# A helical minibinder for a flagellar hook-length control domain

The starting design is a 64-residue minibinder with two helices joined by an acidic loop. Its target is the flagellar hook-length control protein-like C-terminal domain-containing protein from Desulfuromonas, possibly just one domain of it. All structures and effects described here come from computation, with no experimental measurement.

Target sequence: MTTLLHRLDSSSNVANALFTAINLVPLSAQQKRAVEGALTPEQWTHLETLTKDLGSDFKSAGARILFNLSHNLGLDYEQLLSQQKSDQAAQTLKGALMTLAEHDDLPDIVRDSSRQMVQQLDVLQLTRVRFAQEGILFLPLPFEFMEQGYALVEQRQGGSDGEEVSHVVTLNMSLEGLGAVQANLLFEQQALFVRILCEDDESQAALEKSLAELEEALAPFAVRSIQVAQGVEDPAVELINRLQPHHDNVFDARV

Starting binder: KKKKKIKKALEKAAEEIEEALEEIEELEDDDDDDDEEEEAEEYRKATVRLQMKIFAYIFFMFII

Predicted structure:
Amino acid sequence: MTTLLHRLDSSSNVANALFTAINLVPLSAQQKRAVEGALTPEQWTHLETLTKDLGSDFKSAGARILFNLSHNLGLDYEQLLSQQKSDQAAQTLKGALMTLAEHDDLPDIVRDSSRQMVQQLDVLQLTRVRFAQEGILFLPLPFEFMEQGYALVEQRQGGSDGEEVSHVVTLNMSLEGLGAVQANLLFEQQALFVRILCEDDESQAALEKSLAELEEALAPFAVRSIQVAQGVEDPAVELINRLQPHHDNVFDARV
Amino acid sequence: KKKKKIKKALEKAAEEIEEALEEIEELEDDDDDDDEEEEAEEYRKATVRLQMKIFAYIFFMFII
Repeated sequence: MTTLLHRLDSSSNVANALFTAINLVPLSAQQKRAVEGALTPEQWTHLETLTKDLGSDFKSAGARILFNLSHNLGLDYEQLLSQQKSDQAAQTLKGALMTLAEHDDLPDIVRDSSRQMVQQLDVLQLTRVRFAQEGILFLPLPFEFMEQGYALVEQRQGGSDGEEVSHVVTLNMSLEGLGAVQANLLFEQQALFVRILCEDDESQAALEKSLAELEEALAPFAVRSIQVAQGVEDPAVELINRLQPHHDNVFDARV
Repeated sequence: KKKKKIKKALEKAAEEIEEALEEIEELEDDDDDDDEEEEAEEYRKATVRLQMKIFAYIFFMFII
């Protein structure tokens, strides 16, 4: 756990780093040809599709990219291998990156970058396991339009008698021009409660002016309340804090 | 069915994210504008709209 927490701190831009790597933007044309030649056509096509779905083709990808995201990243890579599904494992992001990292004929910058990104995916896999031990689903969000982002989903029992079941969706992200933002969306008894944490007065004022847009976007659900406050933590720091053994329910948005 | 209605809302949220991204790109292409204070305010408004659509998109995914 200590090693995991350290790696998370050093990987504060995981989503952006993963997107940059799979988009191959920093590589020269010669290096991109070498990468394409080192992969099977199926691996290359999958990387190309994933990169576009997380960026330029996001509109056409719609719900599909979210439903398959963990698998497309290869967070199930070792499970696929244990099930003797090596073709499927090879076609994930992790599978393609491992192929590049092990390829003796590629430039060192490509091999080293691929190896580093495999290590980042390993950290995401361990984070997912750690949260799953507490009944929390962790999903990294490596979209082009985010600087960093992840979602946490949990089911809680609340109320004075412990019989109420609620769902809490926590979205931690940073966007260029707005900074870090955390949203807690509590869904309980068909009512939706939202709390948004932001960095400063300007962000708060802008968010408060746009609450009607959030209510419209959340139709058909009835939004009971939306609260905006300051005090957001950096997404990576918040993630590390959530992984501490004594962490409380600090994200309860019911009140 | 309720699941189909939520899936349709999810697809609409994805379209609205793209529209918000296009708005932001149009603002960034206008770097020669001398009215930087008004452009900065419009950029912030567009970014907030993007964020609101992202909130809904992620929420709908997990409620399905």

The binder's second helix makes most of the interface, laying Met52, Phe55, Phe59 and their neighbors in a hydrophobic groove between the target's strands and its helix from Glu202 to Leu218. The first helix runs alongside, touching the target's Phe58, Lys59, Phe145 and Phe221. Each mutant is built on and compared with the template, meaning the best design so far.

## 1. Positions 9, 54, 57 and 61

Mutating alanine 9 to methionine, isoleucine 54 to tryptophan, tyrosine 57 to phenylalanine and methionine 61 to leucine is predicted to compromise affinity severely. The mutant cannot be placed reliably, so we reason from the template, which stays. Its Ile54 fits among the target's Phe145, Met146, Met173 and Leu175, where tryptophan may be too bulky. Phenylalanine also lacks the hydroxyl that lets binder Tyr57 hydrogen-bond to the backbone of target Gly62.

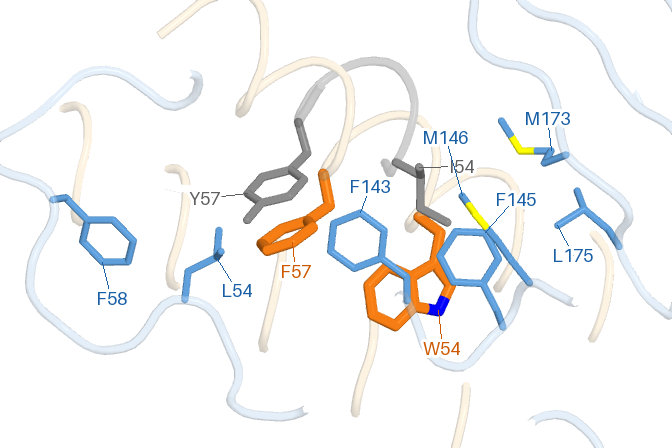
Isoleucine 54 to tryptophan and tyrosine 57 to phenylalanine near target Phe58, Phe145 and Met173, with old side chains gray, new ones orange and target residues blue. Only one of the repeated predictions is pictured each time, with dashes for its possible hydrogen bonds; the discussion ignores those that don't recur across predictions.

## 2. Positions 5, 44, 54 and 56

With lysine 5 to aspartate, arginine 44 to asparagine, isoleucine 54 to phenylalanine and alanine 56 to isoleucine, the modelled binder seems to bind far less strongly than the template. No dependable pose emerges. Binder Ala56 lies against the target's Ala217 and Leu218, where a branched side chain could push the helices apart. Asparagine also cannot keep the salt bridge from binder Arg44 to target Glu202, but these effects are inseparable.

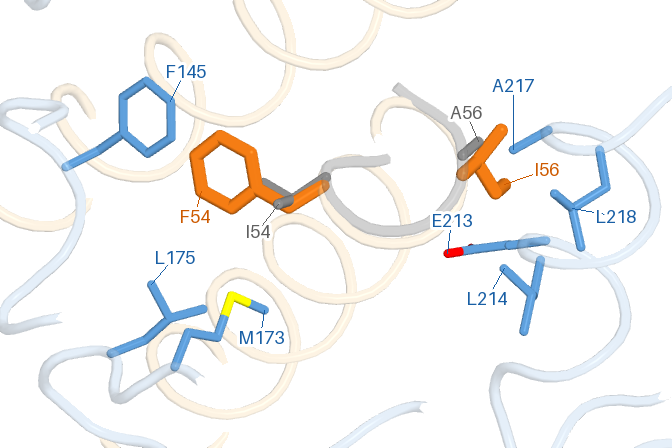
Isoleucine 54 to phenylalanine and alanine 56 to isoleucine, overlaid on the template's pose near target Met173, Ala217 and Leu218.

## 3. Positions 21, 44, 54 and 60

In the mutant with leucine 21 to glutamate, arginine 44 to isoleucine, isoleucine 54 to threonine and phenylalanine 60 to leucine, the predicted hold is much weaker. Its placement is uncertain, and no single mutation can be blamed. Threonine puts a hydroxyl into the greasy surroundings of binder position 54, while leucine offers less surface than binder Phe60 to the target's Leu218 and Phe221.

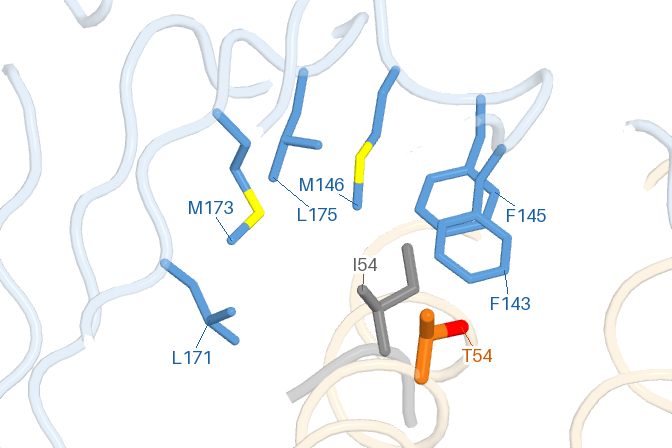
Isoleucine 54 to threonine among target Phe145, Met146, Met173 and Leu175.

## 4. Positions 17, 58, 59 and 63

According to the prediction, isoleucine 17 to aspartate, isoleucine 58 to threonine, phenylalanine 59 to leucine and isoleucine 63 to alanine make the binder far worse at holding the target. There is no trustworthy pose, but all four mutations remove hydrophobic surface. In the template, Ile58 meets the target's Leu66, Leu141 and Leu171, and Phe59 nestles against its Leu185, Phe187 and Leu192. Thinning this packing probably costs too much.

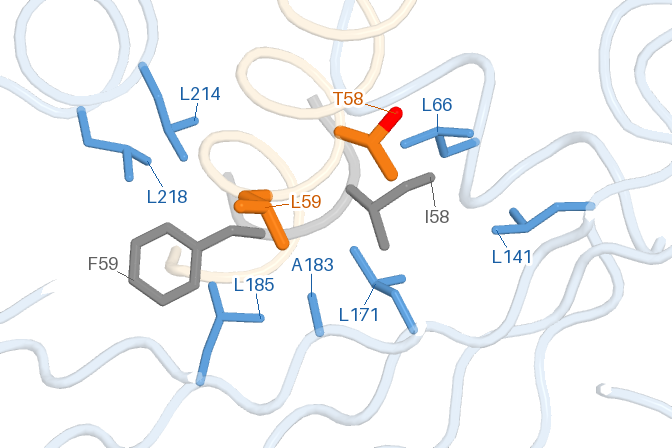
Phenylalanine 59 to leucine and isoleucine 58 to threonine near target Leu66, Leu171 and Leu185.

## 5. Positions 18 and 50

Mutating glutamate 18 to lysine and leucine 50 to tyrosine sharply compromises predicted affinity. Binder Glu18 rests against target Lys59, so reversing its charge may cause repulsion. Binder Leu50 only grazes target Leu175, and without a credible pose we cannot tell whether tyrosine fits.

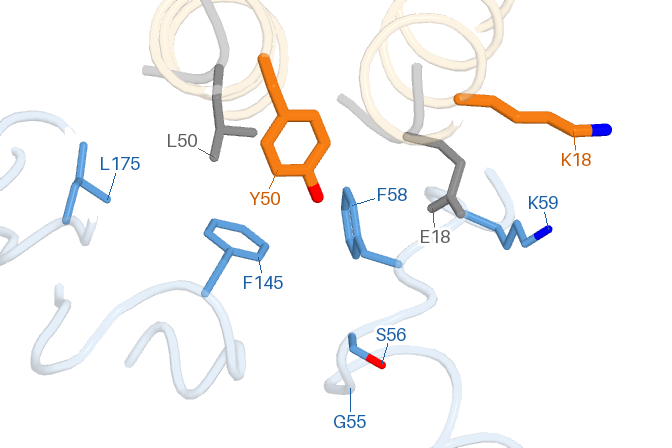
Glutamate 18 to lysine and leucine 50 to tyrosine near target Lys59, Phe145 and Leu175.

## 6. Positions 50 and 55

The mutant with leucine 50 to valine and phenylalanine 55 to alanine appears, as modelled, to bind much less strongly than the template. It finds no settled position. The likelier cause is the loss of binder Phe55, whose ring sits among the target's Leu171, Met173, Val181, Ala183, Ile196 and Leu214. Alanine would leave that pocket largely empty.

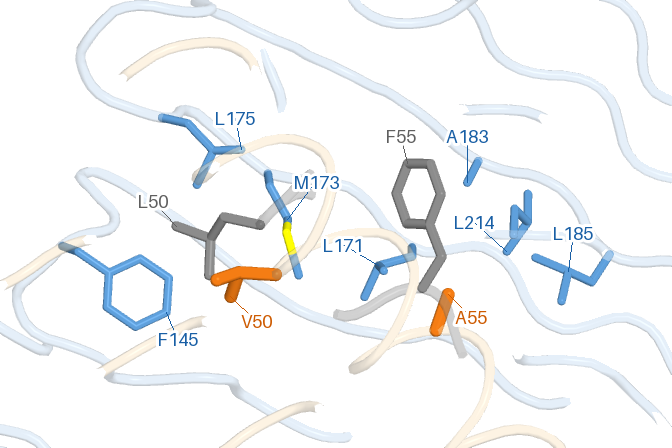
Phenylalanine 55 to alanine and leucine 50 to valine near target Leu171, Met173 and Leu175.

## 7. Positions 6 and 14

With isoleucine 6 to methionine and alanine 14 to valine, the computed hold is far weaker. Both changes look mild, yet the mutant cannot be positioned with confidence. Binder Ile6 touches target Phe221, and binder Ala14 sits against the target's Phe58 and Gly62. Alanine facing glycine allows a close approach that valine may obstruct.

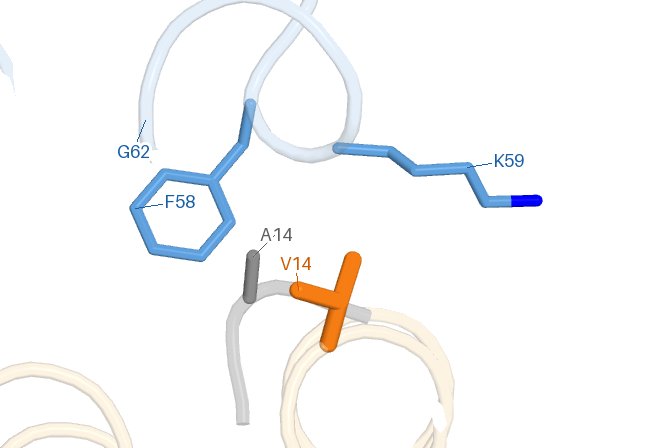
Alanine 14 to valine facing target Phe58, Lys59 and Gly62.

## 8. Positions 21 and 55

The prediction has leucine 21 to glutamine and phenylalanine 55 to leucine making the binder worse at holding the target. The pose is unreliable, though the decline is milder than before. Leucine may partly fill the pocket that binder Phe55 occupies, without matching the ring. Glutamine makes the binder's contact site for target Phe145 more polar, to unknown effect.

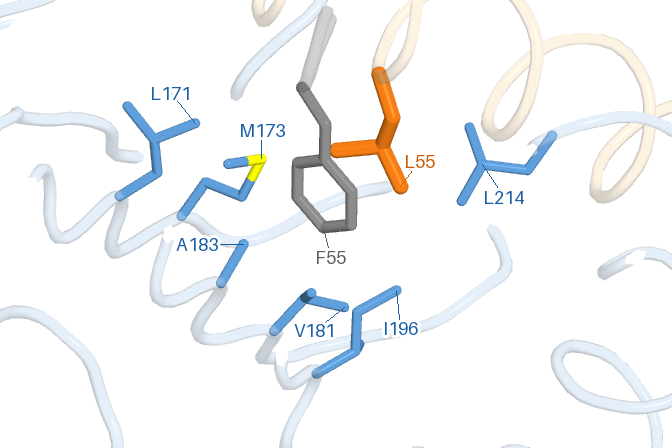
Phenylalanine 55 to leucine among target Leu171, Met173, Ile196 and Leu214.

## 9. Positions 11, 15, 53 and 56

Mutating glutamate 11 to threonine, glutamate 15 to asparagine, lysine 53 to methionine and alanine 56 to leucine is expected to compromise affinity badly. No convincing pose results, and the starting design remains the template. Its Glu11 and Lys53 contribute little contact, while Glu15 touches target Lys59. Enlarging binder Ala56 is again a suspect, given its closeness to target Ala217 and Leu218.

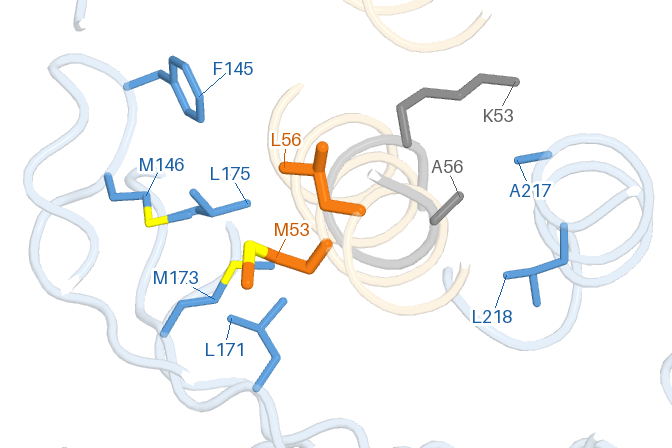
Lysine 53 to methionine and alanine 56 to leucine, overlaid on the template's pose near target Leu175, Ala217 and Leu218.

## 10. Positions 44, 47, 62 and 63

With arginine 44 to phenylalanine, threonine 47 to glutamate, phenylalanine 62 to serine and isoleucine 63 to methionine, the modelled binder seems to bind more strongly than the template, and replaces it.

Binder Phe44 gives up arginine's salt bridge to target Glu202 but extends its packing to Gly177 and Leu178. Binder Glu47 hydrogen-bonds to the backbone of those two residues, a natural role for a carboxylate beside a loop. Binder Ser62 trades most of phenylalanine's packing on the target's strands for hydrogen bonds to target His167, which binder Met63 also reaches. The helix thus appears anchored at both ends of the groove, though the credit belongs to the set.

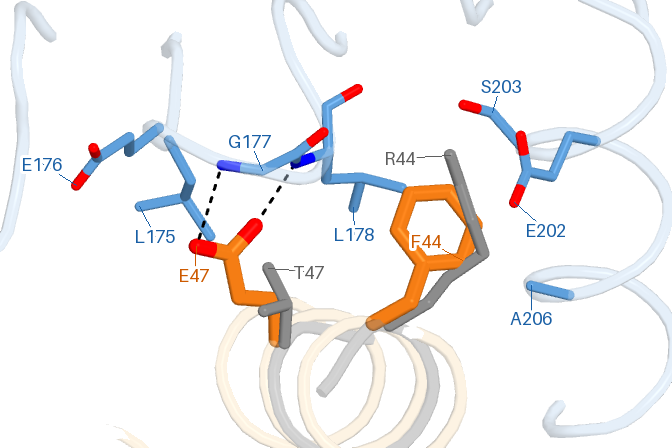
Arginine 44 to phenylalanine and threonine 47 to glutamate near target Gly177, Leu178 and Glu202.

## 11. Positions 55 and 57

In the mutant with phenylalanine 55 to glutamine and tyrosine 57 to arginine, the predicted hold is much weaker. Its pose is undetermined. Glutamine would bury an amide in the nonpolar pocket around binder position 55, and arginine would bring a charge to where tyrosine packs against target Phe58 and Leu66. Either could be costly.

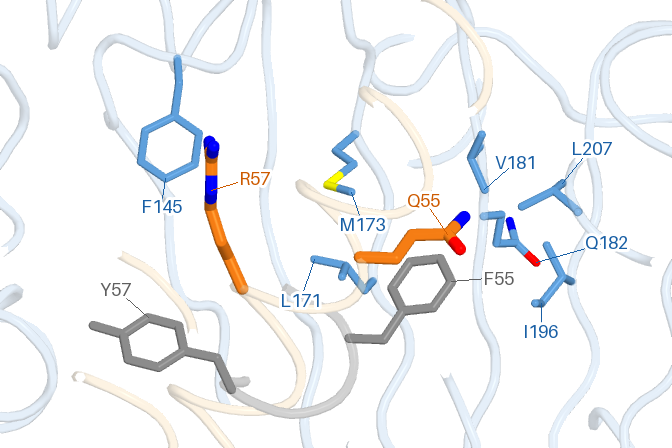
Phenylalanine 55 to glutamine and tyrosine 57 to arginine, overlaid on the template's pose near target Phe145, Leu171 and Ile196.

## 12. Positions 51 and 58

According to the prediction, glutamine 51 to alanine and isoleucine 58 to valine make the binder better at holding the target, and both are carried forward. Binder Ala51 only brushes the target's Met173, Leu175 and Leu178, where glutamine packed. Binder Val58 keeps target Leu171 but leaves Leu66 and Leu141, and binder Val48 loses target Leu178. These diminished contacts do not explain the gain. Perhaps it helps to remove a polar amide from hydrophobic surroundings.

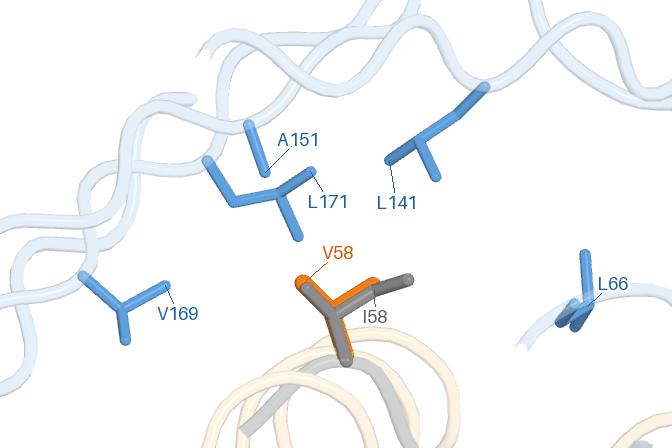
Isoleucine 58 to valine near target Leu66, Leu141 and Leu171.

## 13. Positions 49, 55, 58 and 60

Mutating arginine 49 to histidine, phenylalanine 55 to glutamine, valine 58 to serine and phenylalanine 60 to alanine greatly compromises computed affinity. No firm placement is found. The binder loses two interface rings and turns a hydroxyl toward target Leu171, which probably undermines its hydrophobic face. Histidine also has less reach than arginine toward target Glu213.

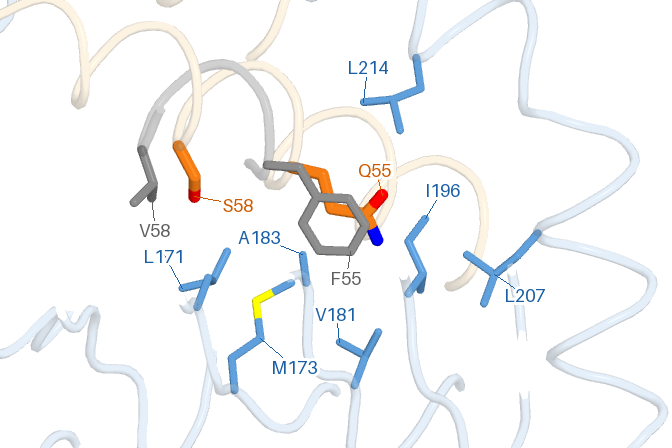
Phenylalanine 55 to glutamine and valine 58 to serine, overlaid on the template's pose near target Leu171, Met173 and Ile196.

## 14. Positions 2, 21, 24 and 53

The mutant with lysine 2 to methionine, leucine 21 to glutamate, isoleucine 24 to leucine and lysine 53 to tyrosine appears, in the model, to bind more strongly than the template, and takes its place.

Binder Met2 now packs against target Pro220 and Phe221, and binder Leu24 against Phe145, where neither predecessor made a steady contact. Binder Tyr53 lies on target Ala217 and hydrogen-bonds to Glu213, both of which lysine hardly reached. Binder Glu21 still touches Phe145, so this mutation, also present in mutant 3, is tolerable here. Nearby, binder Ile17 shifts from target Phe58 to Phe143, binder Ile54 leaves Phe145 and Met146, and binder Val48 regains Leu178. The added edge contacts plausibly outweigh the losses.

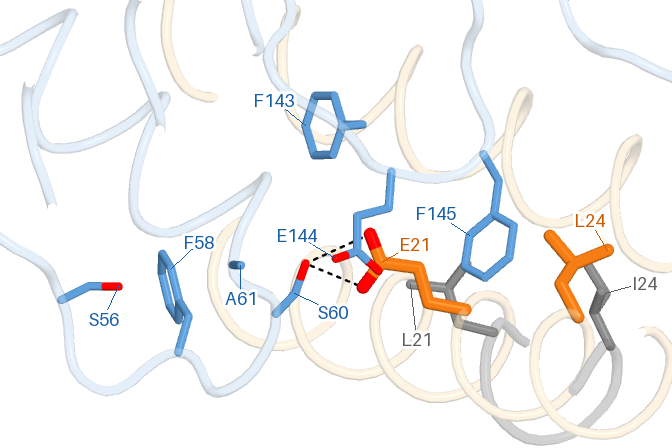
Leucine 21 to glutamate and isoleucine 24 to leucine near target Phe143, Glu144 and Phe145.

## 15. Positions 18 and 43

With glutamate 18 to aspartate and tyrosine 43 to lysine, the predicted hold is essentially unchanged, and the template stays. Binder Asp18 preserves the contacts with target Lys59 and Ser60. Binder Lys43 forms a salt bridge to target Glu176, which tyrosine only skimmed. However, binder Glu47 loses its hydrogen bond to that residue's backbone and its packing on Gly177, and binder Val48 leaves target Ala206. Gains and losses may cancel.

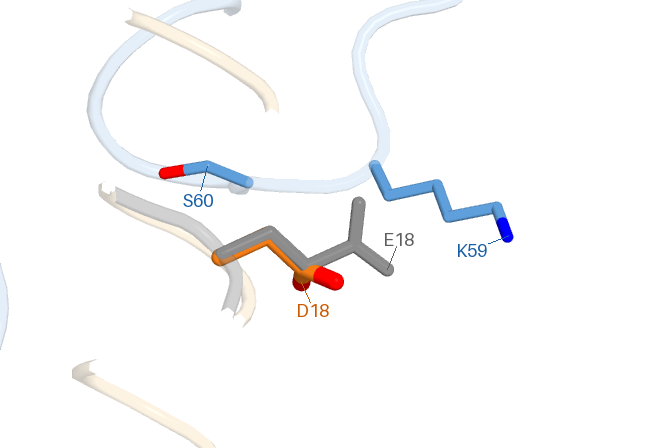
Glutamate 18 to aspartate beside target Lys59 and Ser60.

## 16. Positions 18 and 31

The prediction leaves the binder no better or worse at holding the target after glutamate 18 to aspartate and aspartate 31 to isoleucine, so neither is kept. Binder position 31 lies in the loop and makes no lasting contact with either side chain. Binder Asp18 again meets target Lys59 and Ser60, suggesting that either acid serves.

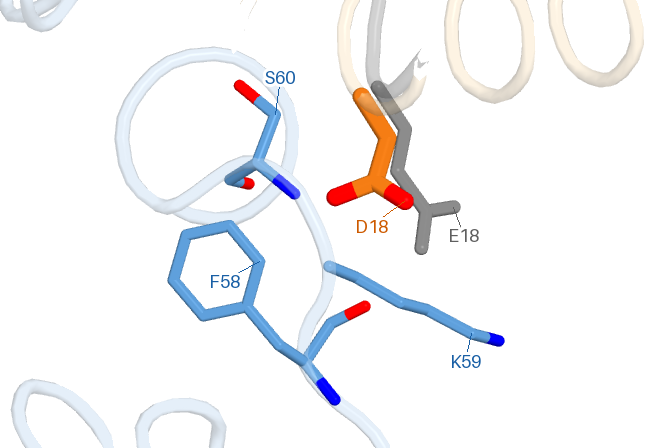
Glutamate 18 to aspartate near target Phe58, Lys59 and Ser60.

## The final design and what the target wants

The best design is mutant 14, which includes the mutations from mutants 10 and 12. It has a confidently modelled interface and is predicted to bind far better than the starting design.

Final binder: KMKKKIKKALEKAAEEIEEAEEELEELEDDDDDDDEEEEAEEYFKAEVRLAMYIFAYVFFMSMI

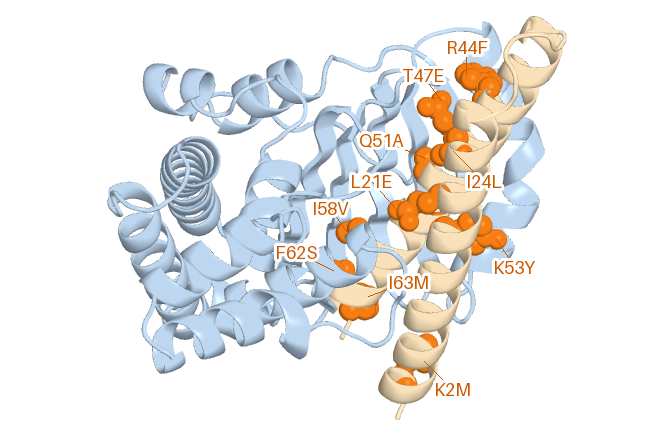
The final complex, with the target pale blue, the binder pale orange and side chains that differ from the start as orange spheres.

The predictions favor a hydrophobic second helix matched closely to the groove, although mutations always came in groups and individual preferences are inferred. On the binder, that means aromatic rings at Phe55, Tyr57, Phe59 and Phe60, aliphatic residues at Val48, Met52, Ile54 and Val58, and small ones at Ala51 and Ala56.

Around this core, they favor side chains that engage the rim. Binder Phe44 and Glu47 meet the target loop around Gly177, Ser62 and Met63 meet target His167, and Tyr53 meets target Glu213. On the first helix, nonpolar Met2 and Leu24 cover the target's Phe221 and Phe145, and an acid at position 18 suits target Lys59.

The changes to avoid, on these predictions, are shrinking binder Phe55 or making it polar, placing rings at position 54 or hydroxyls at 54 and 58, enlarging Ala56 or possibly Ala14, and putting a positive charge at position 18.